User: What surface does this minibinder cover on its target, a putative lipoprotein from Cyclobacteriaceae?

Target: MNHKAFIFGWILVGLLGCSPSKLQVTEVAEDFVLEKYSTFDFYKTDASGDLGDNYQAGIDFLKGEIAKQMAYRGLLRDEESPQVWVNIGVWVEEQTQTRETGLVTDPGTFNYIGQRRYSWKSETVELGTYKKGTVTLHLVDATENNALWIGTVEEILVSNEDRLRNRIMRGVEKVFIEIP

Starting binder: SERAAVRSLLERTEEVIPEDIYEQLLAFIDEVEEEYAAAGKLGPDGGLTLADARAALKEFFRQLRQQ

Predicted structure:
Amino acid sequence: MNHKAFIFGWILVGLLGCSPSKLQVTEVAEDFVLEKYSTFDFYKTDASGDLGDNYQAGIDFLKGEIAKQMAYRGLLRDEESPQVWVNIGVWVEEQTQTRETGLVTDPGTFNYIGQRRYSWKSETVELGTYKKGTVTLHLVDATENNALWIGTVEEILVSNEDRLRNRIMRGVEKVFIEIP
Amino acid sequence: SERAAVRSLLERTEEVIPEDIYEQLLAFIDEVEEEYAAAGKLGPDGGLTLADARAALKEFFRQLRQQ
Repeated sequence: MNHKAFIFGWILVGLLGCSPSKLQVTEVAEDFVLEKYSTFDFYKTDASGDLGDNYQAGIDFLKGEIAKQMAYRGLLRDEESPQVWVNIGVWVEEQTQTRETGLVTDPGTFNYIGQRRYSWKSETVELGTYKKGTVTLHLVDATENNALWIGTVEEILVSNEDRLRNRIMRGVEKVFIEIP
Repeated sequence: SERAAVRSLLERTEEVIPEDIYEQLLAFIDEVEEEYAAAGKLGPDGGLTLADARAALKEFFRQLRQQ
């Protein structure tokens, strides 16, 4: 008996809006397959650094996205009998967006080494600030207490709430694609 | 009861996934239940067992991810 083909239920949010993110997987337990588990719960969530006033809403949204990706792999949150512990580390730092001044921005100022008609120098000019968030996801077998999977992702945090949520959602999707 | 456990499984799933995906899941579960009824594989309650419902959920999401 044939199952009906799934219709792709995701609206593909424009790929043109994706920001670059850096994912780094640092631990994968031997023979680990996430889908062999059925339950999880969040164990420890640490957040530090240049957190905004409403950082908890971002953390809550992040946890919701993780729970959704877990459900897509057959795991549901179970506070009584988790098989997998989920630990989350969040570090937020303010970065200065800068532009270097120099030869490229001052046409005609550089002809020879040591010759200057203008004050040529490499300067860091502050254009503004932005926040970078680093999220570590740490999956632990609740019975054996061994690390199953550890990964870290960096993302630029934006002030627009809808854009921030979209970046969190896509970041979590990217992370879960790399979990076996 | 197993019926209550399956209901709880589905309700917990509904809480964490988009509504349109949950509706597709329910349709998939209904089809699996029809297959099991025709094959005489339903549980004593006349529905899927918890184990079979969980397996159906995993299969549905596996198919969804392969799109």

Advisor: It covers a helical stretch of the target from A67 to R73, the following loop from G74 to E79, and a neighboring segment from E35 to T39. That surface mixes nonpolar side chains, charged groups and exposed backbone. All structures and binding changes here are computed from predicted interfaces, not measured.

User: What does R65K do in the binder's third helix?

Advisor: It scores below the starting design. R65 forms a salt bridge with target E35, hydrogen-bonds to the backbone of target Y72, and lies against target R73 despite their like charges. With lysine, the binder has no reliable predicted placement, which suggests that positive charge alone cannot replace arginine's branched tip.

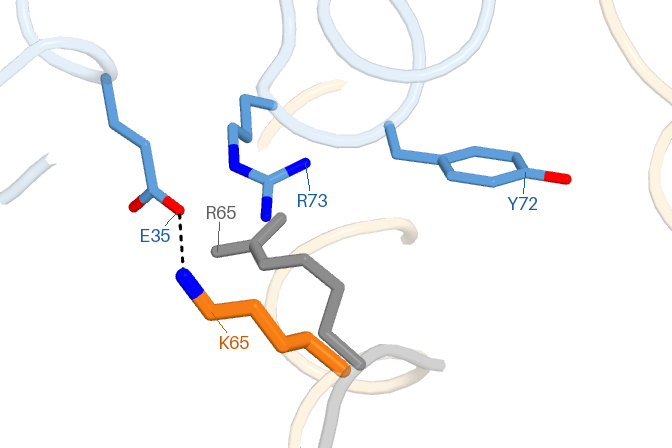
R65K is shown with the old side chain in gray, the new one in orange, and target E35, Y72 and R73 in blue. Only one of the repeated predictions is pictured each time, with dashes for its possible hydrogen bonds; the text follows the consensus of the predictions, so the two can differ.

User: And F28Y, in the second helix?

Advisor: Predicted binding is about the same. Neither ring makes a consistent contact with the target, so the added hydroxyl has no evident partner there. The starting sequence remains the working design.

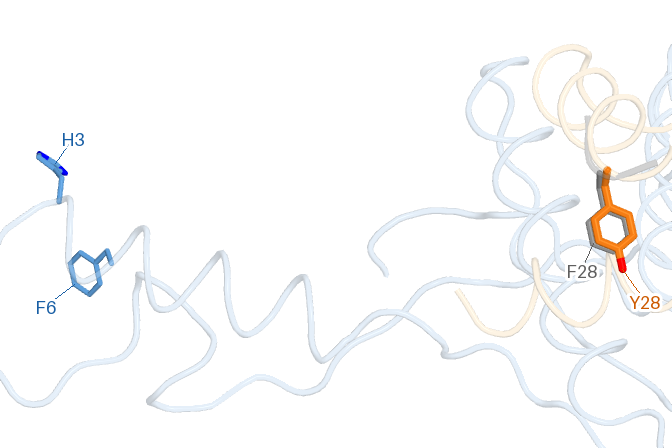
F28Y is shown with target H3 and F6.

User: How does E31D fare on that helix?

Advisor: It scores about level with the working design and is not kept. E31 has no stable target contact, and the shorter aspartate, which retains the negative charge, only grazes target H3.

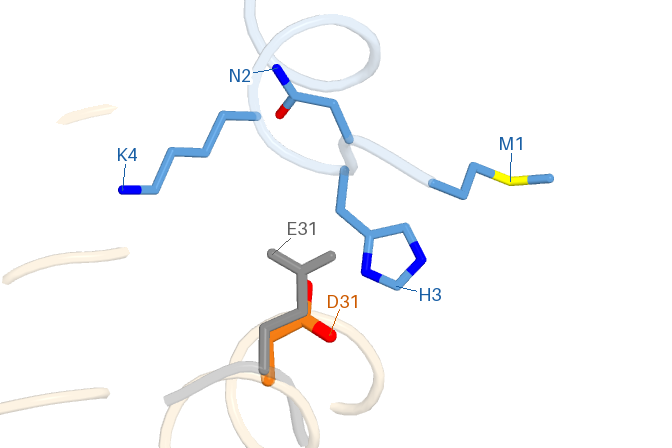
E31D appears with target M1, N2, H3 and K4.

User: What about R65Q?

Advisor: The swap is computed to be unfavorable, and the variant's position on the target is uncertain. Glutamine can donate hydrogen bonds, but it is shorter than arginine and neutral, so it cannot reproduce the salt bridge to target E35.

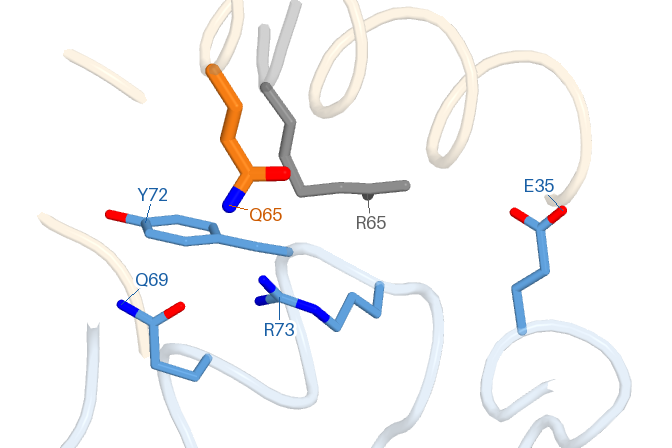
R65Q is drawn with target E35, Q69, Y72 and R73.

User: And R65H?

Advisor: Predicted binding is much weaker, again without a dependable bound arrangement. Histidine's short, mostly uncharged side chain seems poorly suited to reaching both target E35 and the target backbone at Y72. Together with lysine and glutamine, it points to a preference for arginine's combination of reach, charge and hydrogen bonding.

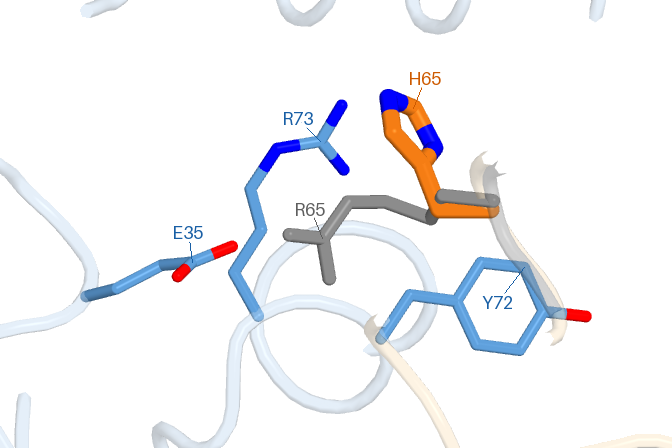
The R65H variant is laid onto the earlier design's pose, beside target E35, Y72 and R73.

User: What happens with P18A, in the loop after the binder's first helix?

Advisor: This variant scores below the working design. P18 only brushes target K68 and Y72, yet the alanine variant cannot be placed with confidence. Such light contacts hardly explain the loss; proline's rigid ring may help hold the loop in shape.

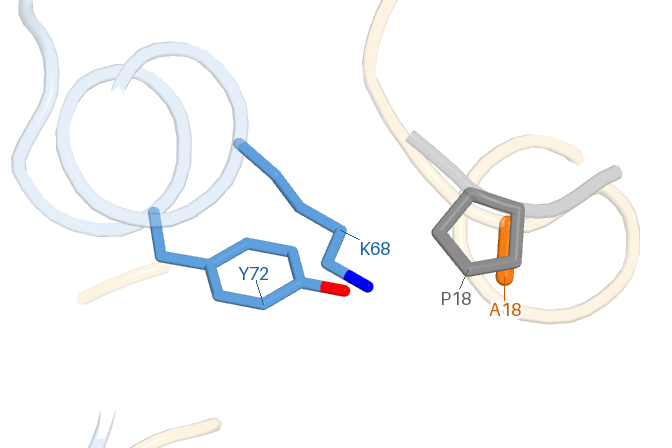
P18A is shown with target K68 and Y72.

User: What does T13A do in the first helix?

Advisor: It is computed to be favorable, and the variant becomes the working design. T13 scarcely meets target L76, whereas A13 rests against it. Alanine is smaller, lacks a hydroxyl and suits helices, so it may let this helix settle against the nonpolar leucine.

Elsewhere, binder R12 gains a salt bridge with target E79, binder V16 meets target K68, and binder L57 meets target G74. Binder K58 gives up its hydrogen bond to target S38.

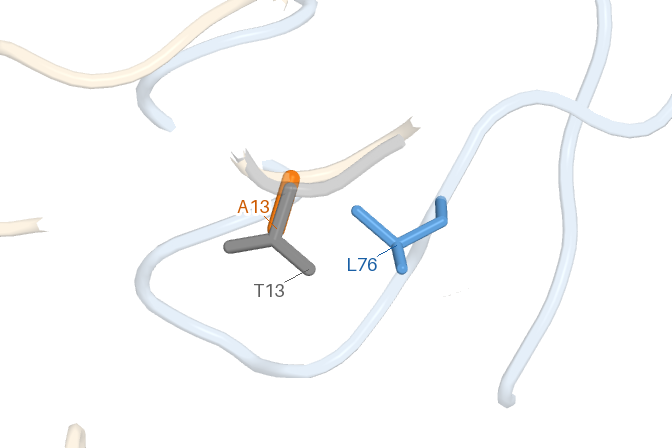
T13A is drawn beside target L76.

User: With A13 in place, how does L57Q fare in the third helix?

Advisor: Predicted binding is weaker. L57 sits against target G74. Glutamine keeps that contact and also reaches target L76, while binder K58 regains its bond to target S38. The added contacts do not explain the decline; a plausible cost is putting a polar amide in a sheltered spot suited to leucine.

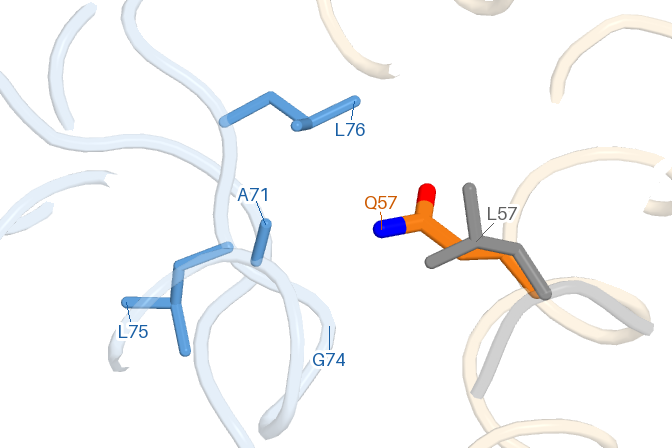
L57Q appears with target A71, G74, L75 and L76.

User: And D52L, on the same helix?

Advisor: It scores below the working design. Neither aspartate nor leucine consistently touches the target, so the contacts offer no explanation. Removing the charge might affect the binder's own fold or electrostatics.

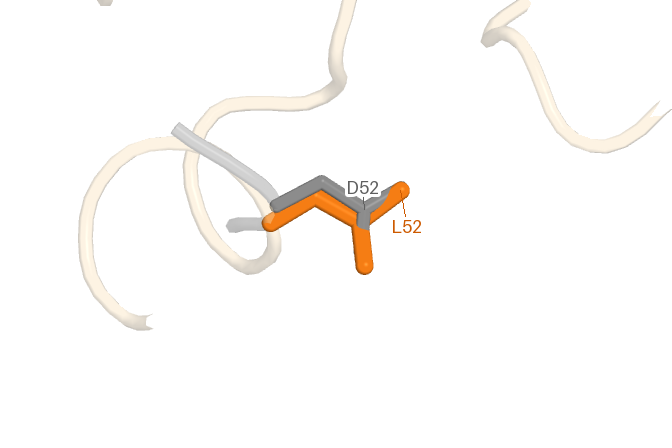
D52L is shown with no target residue close enough to be drawn.

User: What about L57K?

Advisor: That swap is computed to be strongly unfavorable. Where leucine nestles against target G74, lysine leaves the binder without a trustworthy placement. As with glutamine, the likely problem is shielding a polar group from water, and a full charge would cost more than an amide.

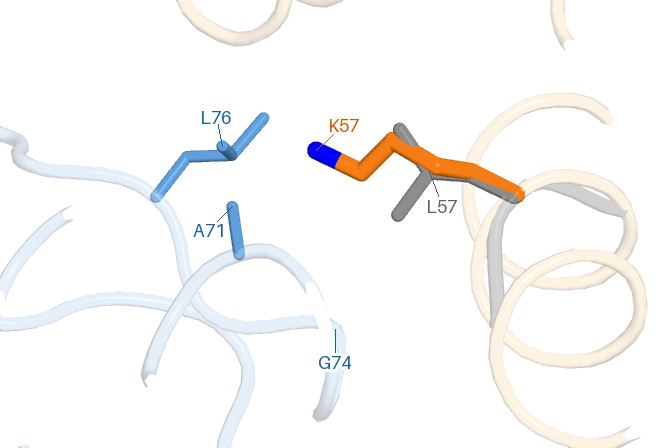
The L57K variant is laid onto the earlier design's pose, with target A71, G74 and L76.

User: How does R12I do in the first helix?

Advisor: Predicted binding is weaker. R12 both leans on target L76 and forms a salt bridge with target E79. Isoleucine preserves the nonpolar contact but cannot pair with the glutamate, and binder V16 also loses its contact with target K68.

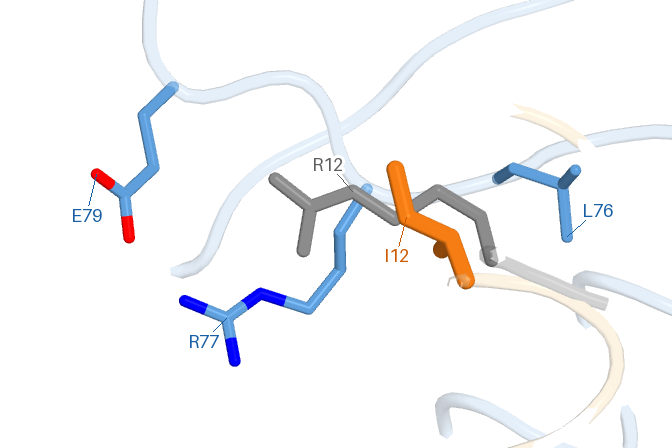
R12I is shown with target L76, R77 and E79.

User: And R12L?

Advisor: It scores far below the working design. Leucine also gives up the bridge to target E79, and it merely skims target L76 and R77. Losing the close fit against L76 as well as the charge may be why the predicted drop is larger than with isoleucine.

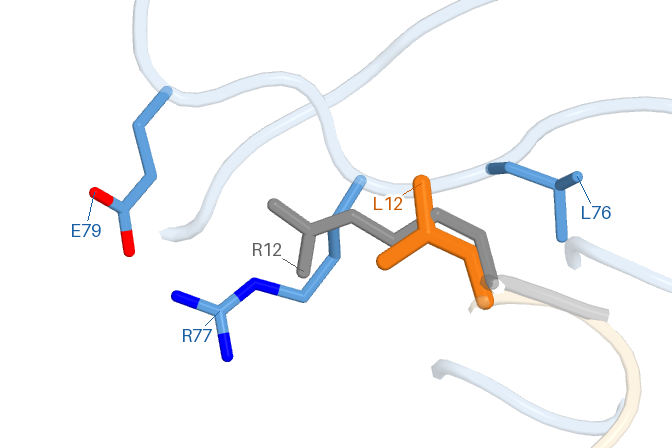
R12L is drawn with target L76, R77 and E79.

User: What does K58P do in the third helix?

Advisor: Predicted binding is much weaker. K58 hydrogen-bonds to the target backbone at E35, Y37 and G74, linking separate segments of the site. Proline cannot donate those bonds, tends to distort helices, and here simply rests against target R73 and G74.

The binder also shifts. Its R54 gains a hydrogen bond to the backbone of target S38, but its R12 loses the bridge to target E79 and its R65 loses the bond to target Y72.

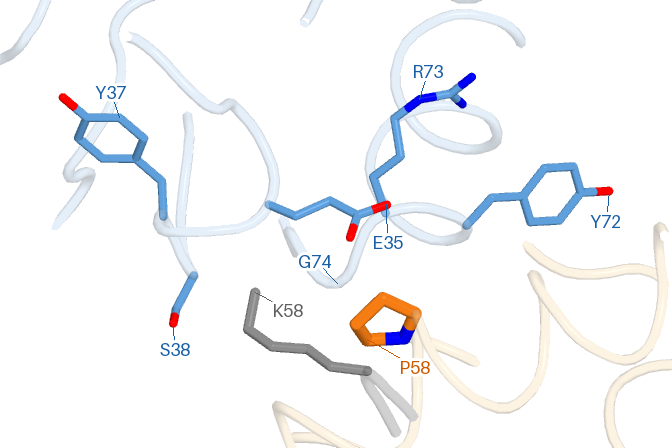
K58P appears with target E35, Y37, S38, Y72, R73 and G74.

User: What about V16A, in the first helix?

Advisor: It scores above the working design and is carried forward with T13A. V16 presses against target A67 and K68, while alanine only lightly touches these and target A71. Meanwhile, binder P18 comes to rest on target K68. The smaller side chain may give the adjoining loop room to settle, or alanine may simply suit the helix better than branched valine.

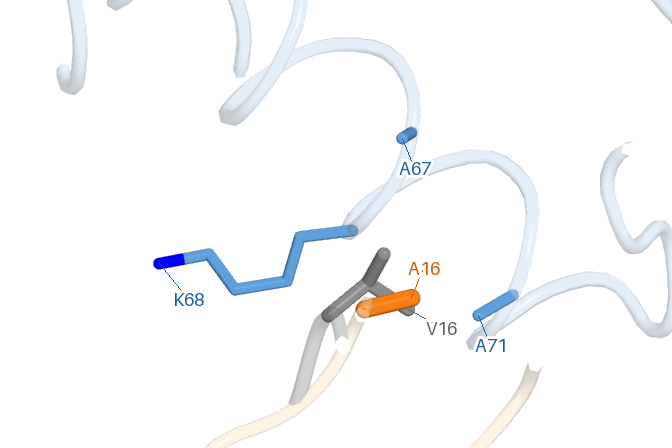
V16A is shown with target A67, K68 and A71.

User: And L9M, earlier in that helix?

Advisor: Predicted binding is stronger, so M9 joins the working design. Both leucine and methionine lie against target L76, and the longer, more flexible methionine may fit it better. The other changes do not explain the gain: binder R12 moves near the like-charged target R77, binder P18 loses its contact with target K68, and binder K58 no longer rests on target S38.

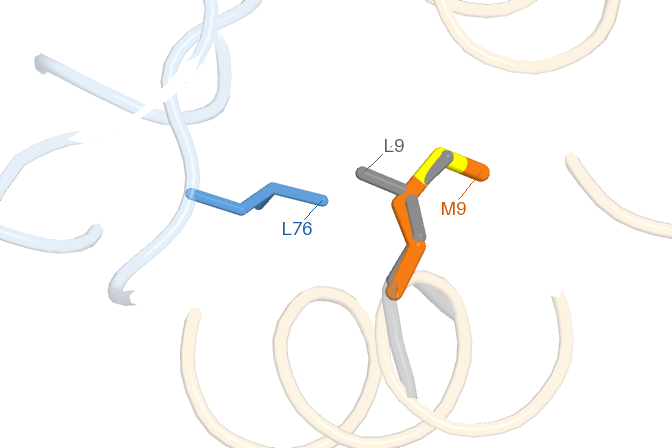
L9M is drawn beside target L76, with the old binder laid onto the new pose.

User: How does R54L fare in the third helix?

Advisor: It is computed to be unfavorable. R54 lies along target S38, whereas leucine makes only glancing contact with target S38 and G74. Binder R12 is no longer close to the positive charge of target R77, but any relief appears insufficient. A long, polar side chain probably suits this polar edge better.

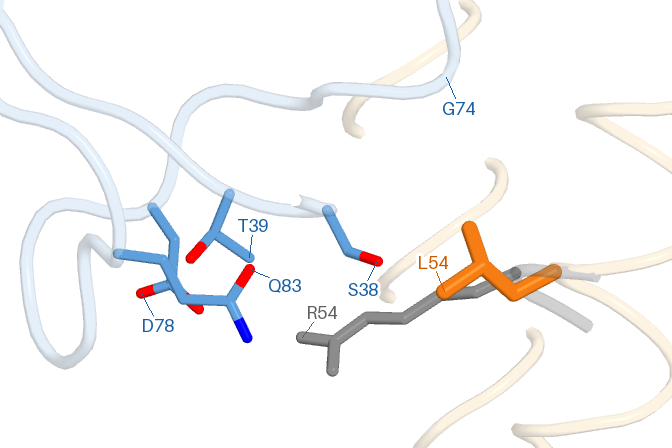
R54L appears with target S38, T39, G74, D78 and Q83.

User: What happens with I21L, in the second helix?

Advisor: Predicted binding is essentially unchanged, and the working design keeps I21. Both isomers sit against target Y72, suggesting that either nonpolar shape serves. Binder K58 gains a hydrogen bond to the backbone of target R73, without a clear benefit.

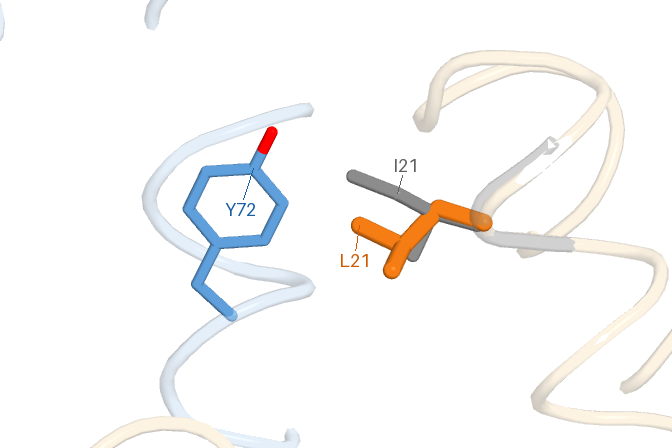
I21L is shown beside target Y72, with the old binder laid onto the new pose.

User: And F61L, in the third helix?

Advisor: This variant scores far below the working design. F61 spans target A71 and Y72, but leucine retains only the Y72 contact. Binder R54 gains a salt bridge with target D78, which does not make up the difference. The broad aromatic ring probably fills space that leucine cannot.

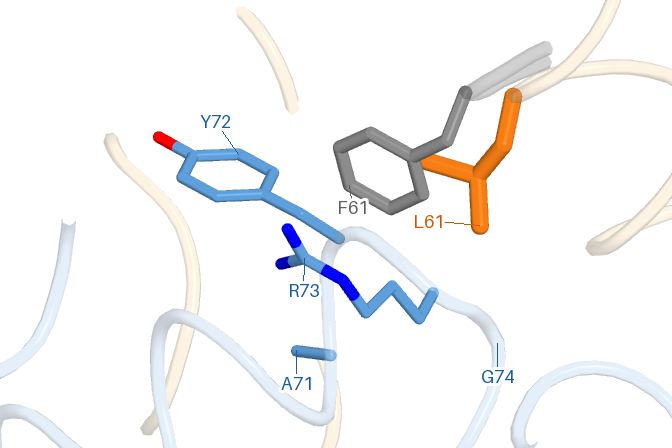
F61L is drawn with target A71, Y72, R73 and G74.

User: Which design comes out best overall?

Advisor: The L9M/T13A/V16A design, whose predicted binding is much stronger than that of the start. All its swaps lie in the first helix, and its interface is predicted with confidence.

Final binder: SERAAVRSMLERAEEAIPEDIYEQLLAFIDEVEEEYAAAGKLGPDGGLTLADARAALKEFFRQLRQQ

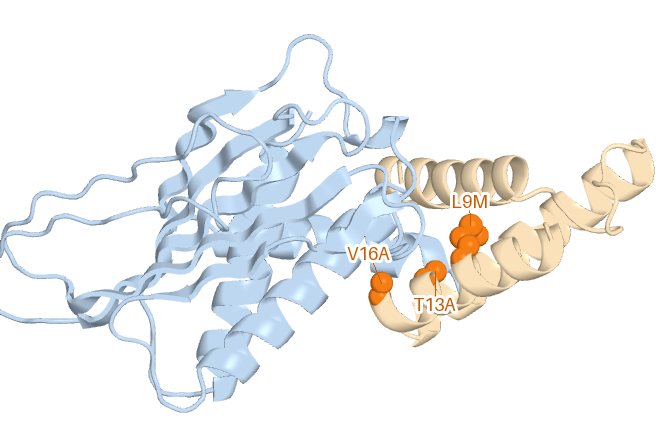
The whole final complex shows the target in pale blue and the binder in pale orange, with the side chains of L9M/T13A/V16A as orange spheres.

User: So what does this target want from a binder?

Advisor: The predictions favor a closely fitted nonpolar center. Binder M9 and A13 meet target L76, and binder L57 covers target G74 and L76. Binder I17 and I21 lie against target Y72, with leucine tolerated at position 21, while the binder's aromatic F61 spans target A71 and Y72. Small alanines are preferred to the original branched residues at binder positions 13 and 16.

Around that center, the predictions favor long, positively charged binder side chains: R12 for target E79, R54 for target S38, K58 for the target backbone at E35, Y37 and G74, and R65 for target E35 and the Y72 backbone.

They disfavor polar or charged residues at binder position 57, leucine at 61, proline at 58, and nonpolar replacements at 12 or 54. Even lysine falls short at 65. They also favor keeping binder P18 and D52 over the replacements tried, so a residue with little or no target contact is not necessarily free to change.